Client: The target is a carbohydrate kinase PfkB domain-containing protein from Clostridia, possibly just one domain of it.

Target sequence: MRLSNIRDSDLKDYDIICVGDLCADLIIPYGETKRILEIMQKNPACGDKEEVLFRSGGSIGNTAKILGKLEQRPLLIADLTNDQIGDFLKKEMENHGVNMDYSYISDRGSYICIAVLDAENERTMFVWVPPWARLDRFTGDSFPEELFLKPAIVFSSGMVLHDDIESGKAVIEFFKRMKENQSILVFDLNIRAESYGFAEERRALFMEMLEHVDIVLGSGVEEFGQITGKGDLHEAVRALAGKNRCIIARNGKEPVLVQEGFEISSVETETVKPVTTVGAGDTFNAAFLMALRQGYELRQCVSFANKIAAYMISSTEHLAIPDNAQGLLENIGLEKNERR

Starting minibinder: SVDELVEELIEIIREIMERMKVSEEQEEMLEEFLELLEEEGDEEEKLVELVLVGMFLIPFVKENGNDELAEIASKFLDSVFNHFAKYFMKKRR

Predicted structure:
């Protein structure tokens, strides 16, 4: 699929299909942990009281939830456990406007991300994985045949390539098959090499996915450098250039690099006082997909994504979005002099 | 129920103290966990205690080579997380 064809298409009728991880997050504040830490002979410091929180998480799960909050009615394809945890996650996603009809139920087990806050609100993270958990999360049966009947914007991330190799190949086959019907394939690198390693077998799987992807999203030289072996972000992004490929490279507060085919430009970020950075990438990606579906130019999609991510990171509300996100997007479409 | 889960964890801790060789400091720590679990608390407080103590006990038991107790503790913790999910569904989030 060529870049010019993507931009000329009326994408408003495309579904947004997210494929990937959905997990439970458990947040335990200092006040709930003090007595137990004292028994373990830890020295707690003073901190603020906050409530215990139990909610949906995962990178793709968060992106889908934000898309639902933006009223985009995304489809999520995830592996749900056949228990109360799976029931909770499905209901929470549906309550946020996510279509869960194509997610499947299995006995592979869910993981739970646990954040224990100390008195200074510093996070200690644990991941509980039941001993019976399996990593063959996706198969050909994960993708019902009706999904292939019409084009979509298909989104996934590197998280699905850290499961069993055959599971990652199943997601790649889904992407390849969706490409045959004029679907637009979007992939966030989300490598997490410090968590999962990045051995050559995994790198090869990422490279195979990228051969089929129209738009690559990622953050910094720590991701783009892992793929390319380059020590400079600009060089890494150029190394991934292709006639029919776009690269969106976030770099913290620095401008976002936008590569369309072989041409590189940049889009300034918003300056804000951060309250949280948790979910910033997921929020960026959701807003980017929203604007993409409405037919905006890639630089405009990035500008909108920057605004929505900036709103979220400056808010105390979890995964916050502004009340009038659609109006903000339309205002960006009217701004022509800022791009020159 | 939460009361049944608390009783189950108390039993697991007592089995650890009976079946495993623990230091005097470790025994005192386990006894303090038992005292904590016997105290009154609301459902959310008890569920947090069950999670944190349960998560501590699994590697503690594995370090001593008792795979049966580790599996029992893991299945217990799964029950606690499922109860968390039920609890938060009832809070109508």
């Amino acid at each position: 699929m060529r870049l010019s064809n993507i931009r000329d298409s009326d994408l408003k009728d495309y579904d947004i299909i997210c494929v990937g991880d959905l997990c439970a997050d458990l947040i335990i504040p200092y006040g709930e942990t003090k007595r137990i830490l004292e028994i373990m002979q830890k020295n707690p410091a003073c901190g603020d009281k906050e409530e215990v929180l139990f909610r949906s998480g995962g990178s793709i799960g968060n992106t889908a939830k934000i898309l639902g909050k933006l009223e985009q009615r995304p489809l999520l394809i995830a592996d749900l456990t056949n228990d109360q945890i799976g029931d909770f996650l499905k209901k929470e996603m549906e309550n946020h406007g996510v279509n869960m009809d194509y997610s499947y139920i299995s006995d592979r087990g869910s993981y739970i991300c646990i954040a224990v806050l100390d008195a200074e609100n510093e996070r200690t993270m644990f991941v509980w994985v039941p001993p019976w958990a399996r990593l063959d999360r996706f198969t050909g049966d994960s993708f019902p045949e009706e999904l292939f009947l019409k084009p979509a914007i298909v989104f996934s991330s590197g998280m699905v390539l850290h499961d069993d190799i055959e599971s990652g190949k199943a997601v790649i086959e889904f992407f390849k098959r969706m490409k045959e019907n004029q679907s637009i394939l979007v992939f966030d690198l989300n490598i997490r090499a410090e968590s999962y390693g990045f051995a050559e077998e995994r790198r090869a799987l990422f490279m195979e996915m990228l051969e089929h992807v129209d738009i690559v999203l990622g953050s910094g030289v720590e991701e783009f450098g892992q793929i390319t072996g380059k020590g400079d972000l600009h060089e890494a992004v150029r190394a991934l250039a292709g006639k029919n490929r776009c690269i969106i490279a976030r770099n913290g507060k620095e401008p976002v690099l936008v590569q369309e085919g072989f041409e590189i430009s940049s889009v300034e970020t918003e300056t804000v006082k951060p309250v949280t950075t948790v979910g910033a990438g997921d929020t960026f990606n959701a807003a980017f997909l929203m604007a993409l579906r409405q037919g905006y130019e890639l630089r405009q999609c990035v500008s909108f994504a920057n605004k929505i991510a900036a709103y979220m990171i400056s808010s105390t509300e979890h995964l916050a979005i502004p009340d009038n996100a659609q109006g903000l997007l339309e205002n960006i479409g009217l701004e022509k002099n800022e791009r020159r | 129920s939460v009361d049944e889960l608390v009783e189950e964890l108390i039993e697991i801790i007592r089995e650890i103290m009976e079946r495993m060789k623990v230091s005097e400091e470790q025994e005192e720590m386990l006894e303090e966990f038992l005292e904590l679990l016997e105290e009154e608390g609301d459902e959310e407080e008890k569920l947090v205690e069950l999670v944190l103590v349960g998560m501590f006990l699994i590697p503690f038991v594995k370090e001593n080579g008792n795979d049966e107790l580790a599996e029992i503790a893991s299945k217990f913790l799964d029950s606690v997380f499922n109860h968390f999910a039920k609890y938060f569904m009832k809070k109508r989030r």

Consultant: The structures and outcomes here are computed rather than measured, so experiments could tell a different story.

Client: Say we engineer E45V+D78I into the binder. Gain, loss, or no real change?

Consultant: A large predicted loss. Binder D78, on helix 4, lies against target W128 and W132. Isoleucine removes its like-charge pairing with target D83 but loses W132, which may matter more. Position 45, on helix 3, only grazes target E32 either way. Neither edit is tested alone.

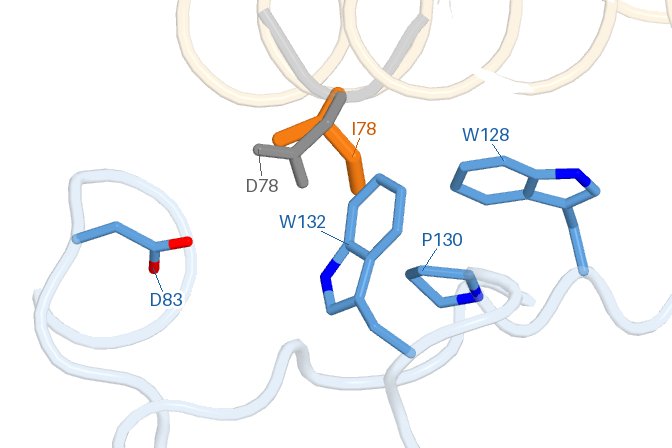
D78I near target D83, W128 and W132, with the old side chain gray, the new one orange and target residues blue. Dashes in these pictures mark polar contacts in a single prediction; only those that persist from model to model count as bonds in the text.

Client: My colleague thinks E49L+F81N binds more poorly than the working design. Is that true?

Consultant: Yes, far more poorly in the prediction, with no reliable placement on the target. Binder E49 originally touches target I36, while binder F81 sits among target I112, I114 and W128. A small, polar asparagine probably fills that hydrophobic patch badly, though E49L may contribute.

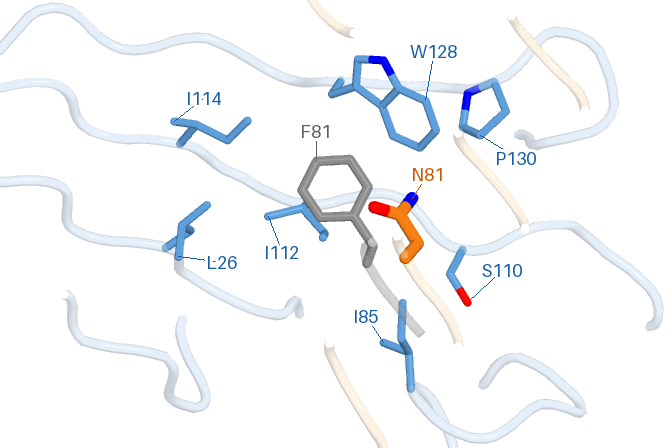
F81N with target I112, I114 and W128 among the surrounding residues.

Client: Does E32K+E44K impair binding?

Consultant: No, predicted binding is about the same. Binder position 32, on helix 2, still touches target I39, and position 44, on helix 3, still touches target V52. These contacts presumably use the side chains' carbon stems, which lysine also supplies. The starting sequence remains the working design.

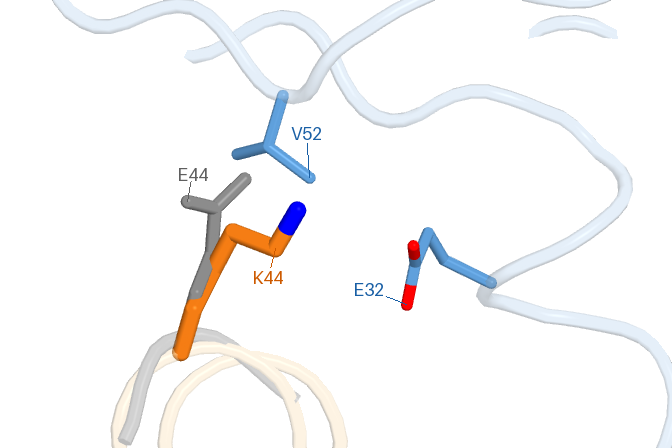
E44K beside target E32 and V52.

Client: Suppose we introduce E44M+D78L+F88Y. Gain, loss, or little change?

Consultant: A predicted loss. Binder M44 keeps target V52, and binder L78 keeps target W128 and W132. On helix 4, binder Y88 still meets target F54 and F88, but trades side-chain packing against target V52 for a hydrogen bond to its backbone. Binder F84 also loses that valine. These modest shifts don't single out a cause.

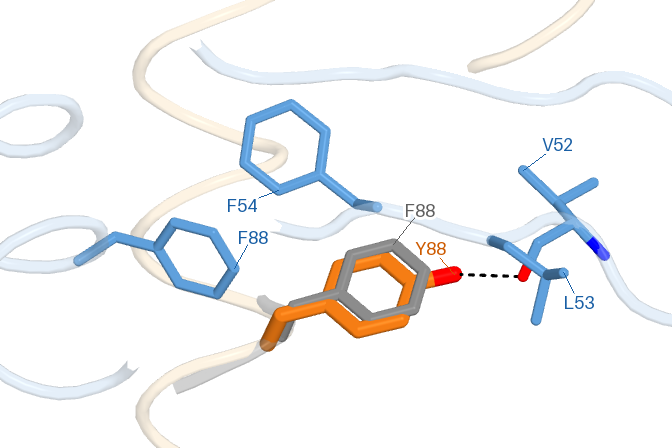
F88Y near target V52, L53, F54 and F88.

Client: Is my colleague right that E45Y+F56S binds more poorly?

Consultant: Yes, by the prediction. Binder Y45 makes fuller contact with target E32 than the glutamate does. Binder position 56, on helix 3, still reaches target M40, but serine offers much less hydrophobic surface than phenylalanine. That could be the cost, as could removing the charge at 45.

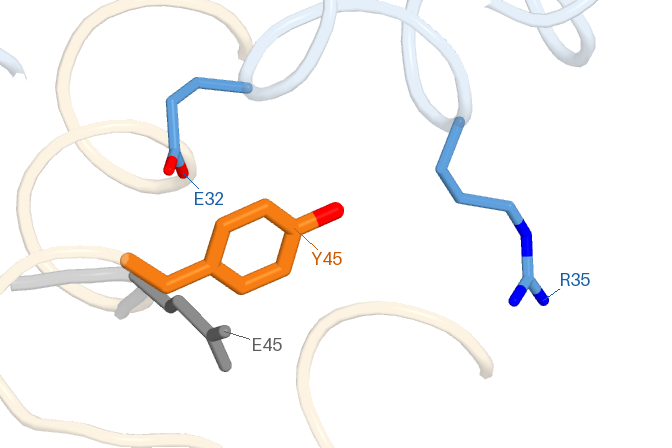
E45Y beside target E32 and R35.

Client: Does E39L+E44R impair binding?

Consultant: Yes, binding is predicted to weaken. Binder E39, in a loop, gives up its salt bridge to target R35, which leucine only brushes. Binder R44 gains a bridge to target E32, and binder E45 picks up target R35. Given that compensation, the contacts don't readily explain the decline.

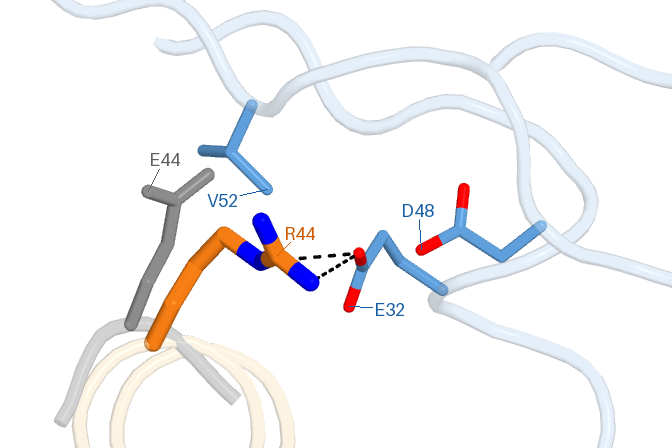
E44R with target E32, D48 and V52.

Client: Say we build in E71Y+S74H. Gain, loss, or no real change?

Consultant: A predicted gain, making this the working design. Both positions are on binder helix 4. E71 has no lasting target contact, whereas tyrosine rests against the target's loop residues P131 and W132. Binder S74 touches only target P131; histidine adds target W132 and a hydrogen bond to target W128. Rings tend to sit well against proline and tryptophan, which plausibly explains the pair's benefit.

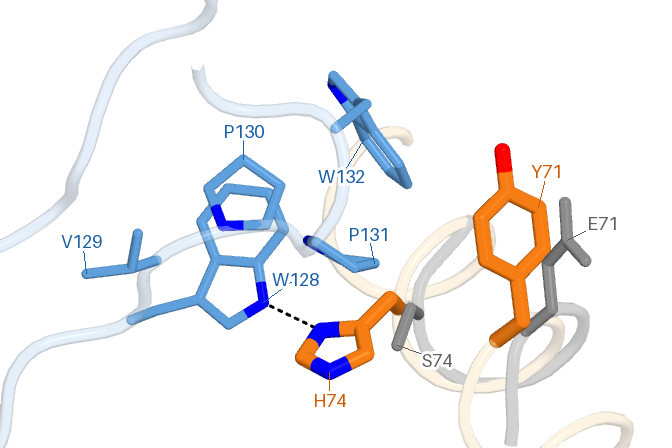
E71Y and S74H alongside the target stretch from W128 to W132.

Client: My colleague expects E39Q+I58V+F84Y to bind more poorly than that working design. True?

Consultant: No, it is predicted to bind more strongly, and these edits are carried forward too. On helix 4, binder position 84 keeps target L26 and exchanges target F54 for V52. Binder Q39 drops the bridge to target R35, and binder V58 loses a faint touch on target W128. Elsewhere, binder D42 gains a salt bridge to target K49, and binder L36 reaches target M40. The benefit may come from this resettling, but no single edit can take the credit.

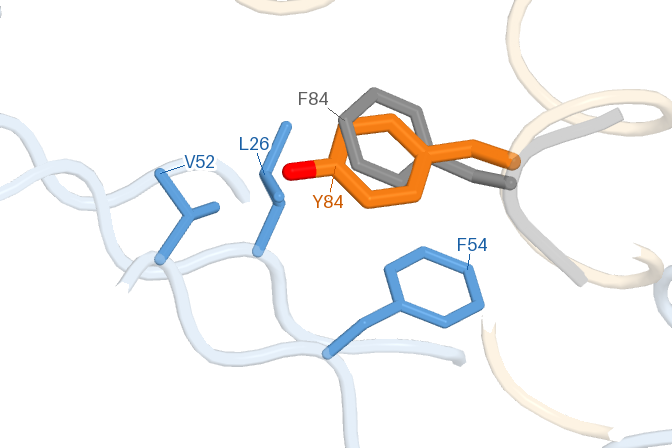
F84Y among target L26, V52 and F54.

Client: Does L77R+Y84F impair binding?

Consultant: Yes, severely in the prediction. Binder L77, on helix 4, lies against target W128. Arginine keeps that contact, reaches target P130 and hydrogen-bonds to the target backbone at S110 and W128. However, binder Y71 loses target P131, and binder position 84 loses target V52. Since phenylalanine at 84 serves in earlier working designs, I suspect the cost of burying arginine's charge.

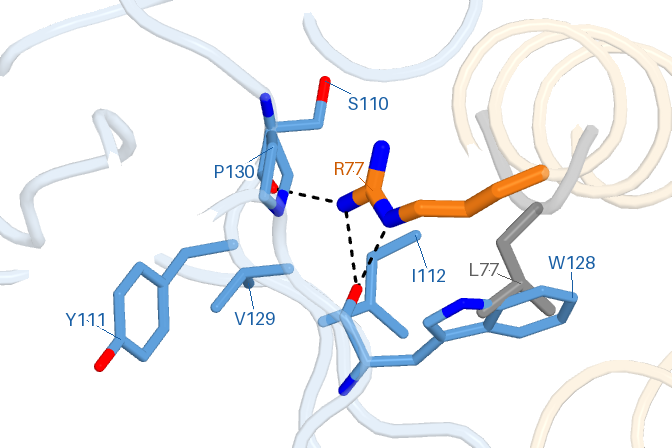
L77R near target S110, I112, W128 and P130.

Client: Suppose we make L36M+A85V+R92Y. Gain, loss, or little change?

Consultant: A large predicted loss, with no dependable bound arrangement. In the working design, binder L36 on helix 2 meets target I36, I39 and M40. Binder R92, in the terminal loop, bonds to the backbone of target F54 and bridges to target E92, a charge pairing tyrosine cannot make. Binder A85, on helix 4, nestles among target F54, Q84, I85 and F88, where valine may be too bulky. Any of these could be responsible.

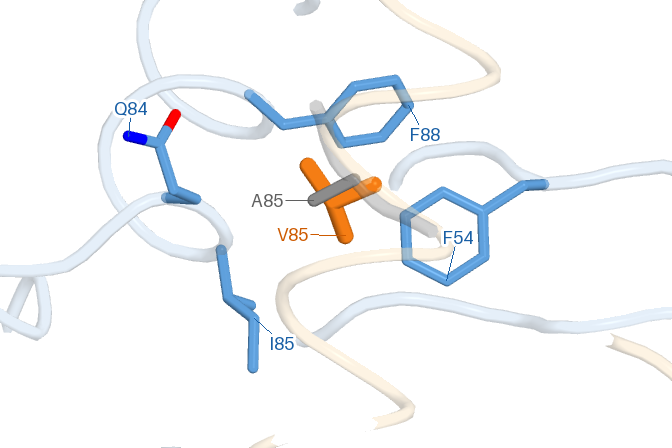
A85V, laid onto the earlier design's pose, among target F54, Q84, I85 and F88.

Client: Is it true, as my colleague thinks, that L52E+D78E binds more poorly?

Consultant: Yes, predicted binding is much weaker. Binder L52, on helix 3, contacts target I28; glutamate leaves it for target T33 and I36, putting a charge in largely hydrophobic surroundings. That seems the likelier cost, since binder E78 keeps target W128 and W132 and hydrogen-bonds to the latter. Still, every variant that replaces D78 fares worse.

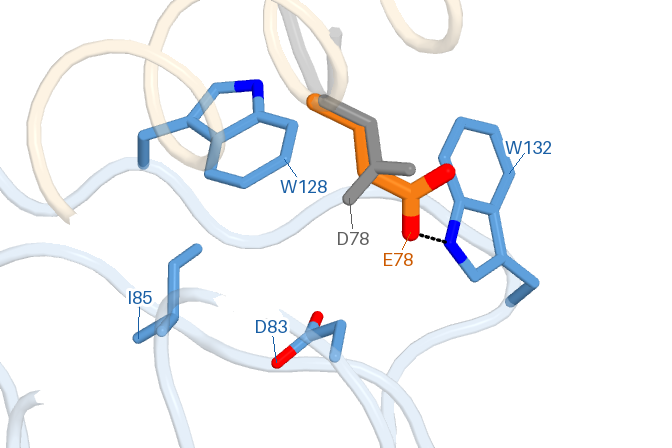
D78E near target D83, I85, W128 and W132.

Client: Does N82D+A85L impair binding?

Consultant: Yes, the predicted loss is large, and no convincing complex emerges. Binder N82, on helix 4, hydrogen-bonds to target D83 and the backbone of target Q84 and I85. Aspartate would remove its side-chain donor and set acid beside acid. Leucine at binder position 85 may also crowd the niche by target F54 and F88.

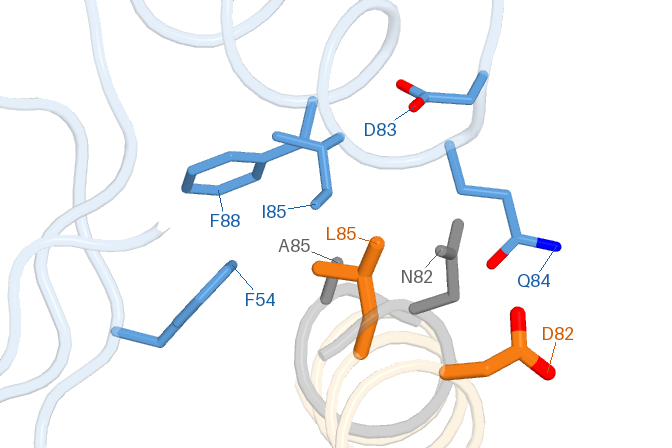
N82D and A85L beside target F54, D83, Q84, I85 and F88.

Client: Say we engineer L77F+F81V+N82H. Gain, loss, or no real change?

Consultant: A large predicted loss, with the binder's position unresolved. Binder F77 would need more room beside target W128, and binder V81 probably underfills the patch at target I85, I112, I114 and W128. Histidine may not reproduce binder N82's hydrogen bonds. The individual effects can't be separated.

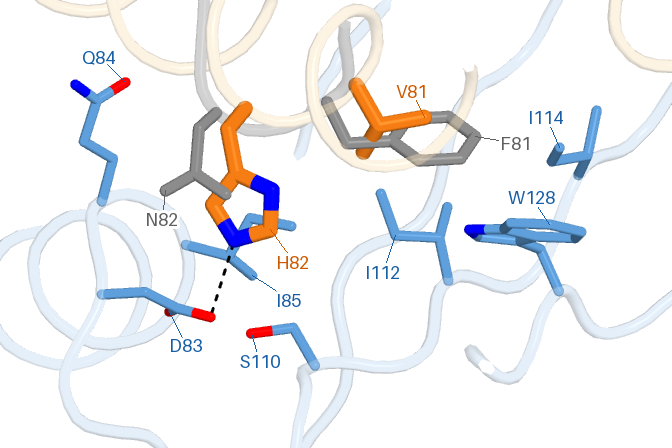
F81V and N82H with target D83, Q84, I85, I112, I114 and W128.

Client: My colleague thinks Y84M+F88Y binds more poorly than the working design. Is that so?

Consultant: No, predicted binding improves, and both edits stay. Binder M84 keeps target L26 and swaps target V52 for F54. Binder Y88 keeps target F54 and releases V52, which binder E44 and V48 now touch. Flexible methionine may fit this strand surface better alongside tyrosine. F88Y also appears in a losing variant, so the credit belongs to the combination.

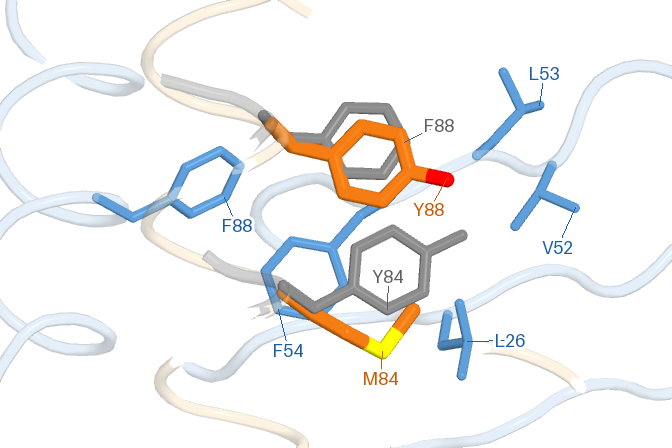
Y84M and F88Y against target L26, V52, L53, F54 and F88.

Client: Which design is best overall?

Consultant: That last variant, predicted to bind far better than the start, with a confidently modelled interface. Relative to the start, it carries E39Q+I58V+E71Y+S74H+F84M+F88Y.

Final sequence: SVDELVEELIEIIREIMERMKVSEEQEEMLEEFLELLEQEGDEEEKLVELVLVGMFLVPFVKENGNDELAYIAHKFLDSVFNHMAKYYMKKRR

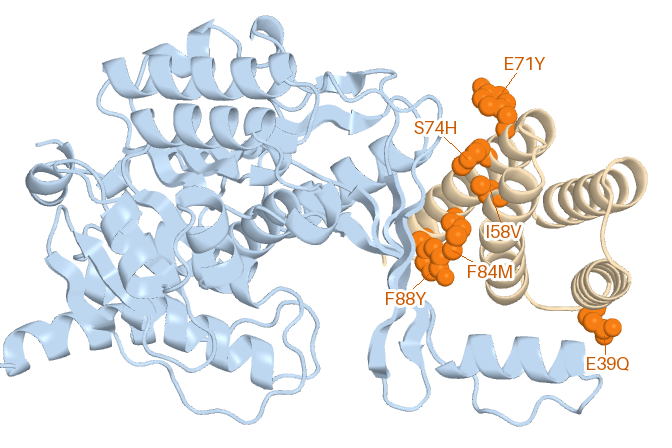
The whole final complex, with the target pale blue, the binder pale orange and side chains that differ from the start as orange spheres.

Client: What does this target want from a binder?

Consultant: The predictions favor an interface led by binder helix 4. They favor rings at binder positions 71 and 74 against target P131 and W132, leucine at 77 against target W128, and phenylalanine at 81 over target I112 and I114. They also favor keeping binder D78 despite nearby target D83, asparagine at 82 for its hydrogen bonds, and a small alanine at 85. Binder M84 and Y88 together suit the surface at target L26 and F54.

In support, hydrophobic binder L36 and L52 cover target I36, I39, M40 and I28, while acidic binder D42, E45 and E49 pair with target K49 and R35.

The predictions argue against charges at binder positions 52 and 77, smaller residues at 56 and 81, an acid at 82 and extra bulk at 85. Each warning is an inference from combined edits. New hydrogen bonds or salt bridges alone are a poor guide, since several losing variants gain them.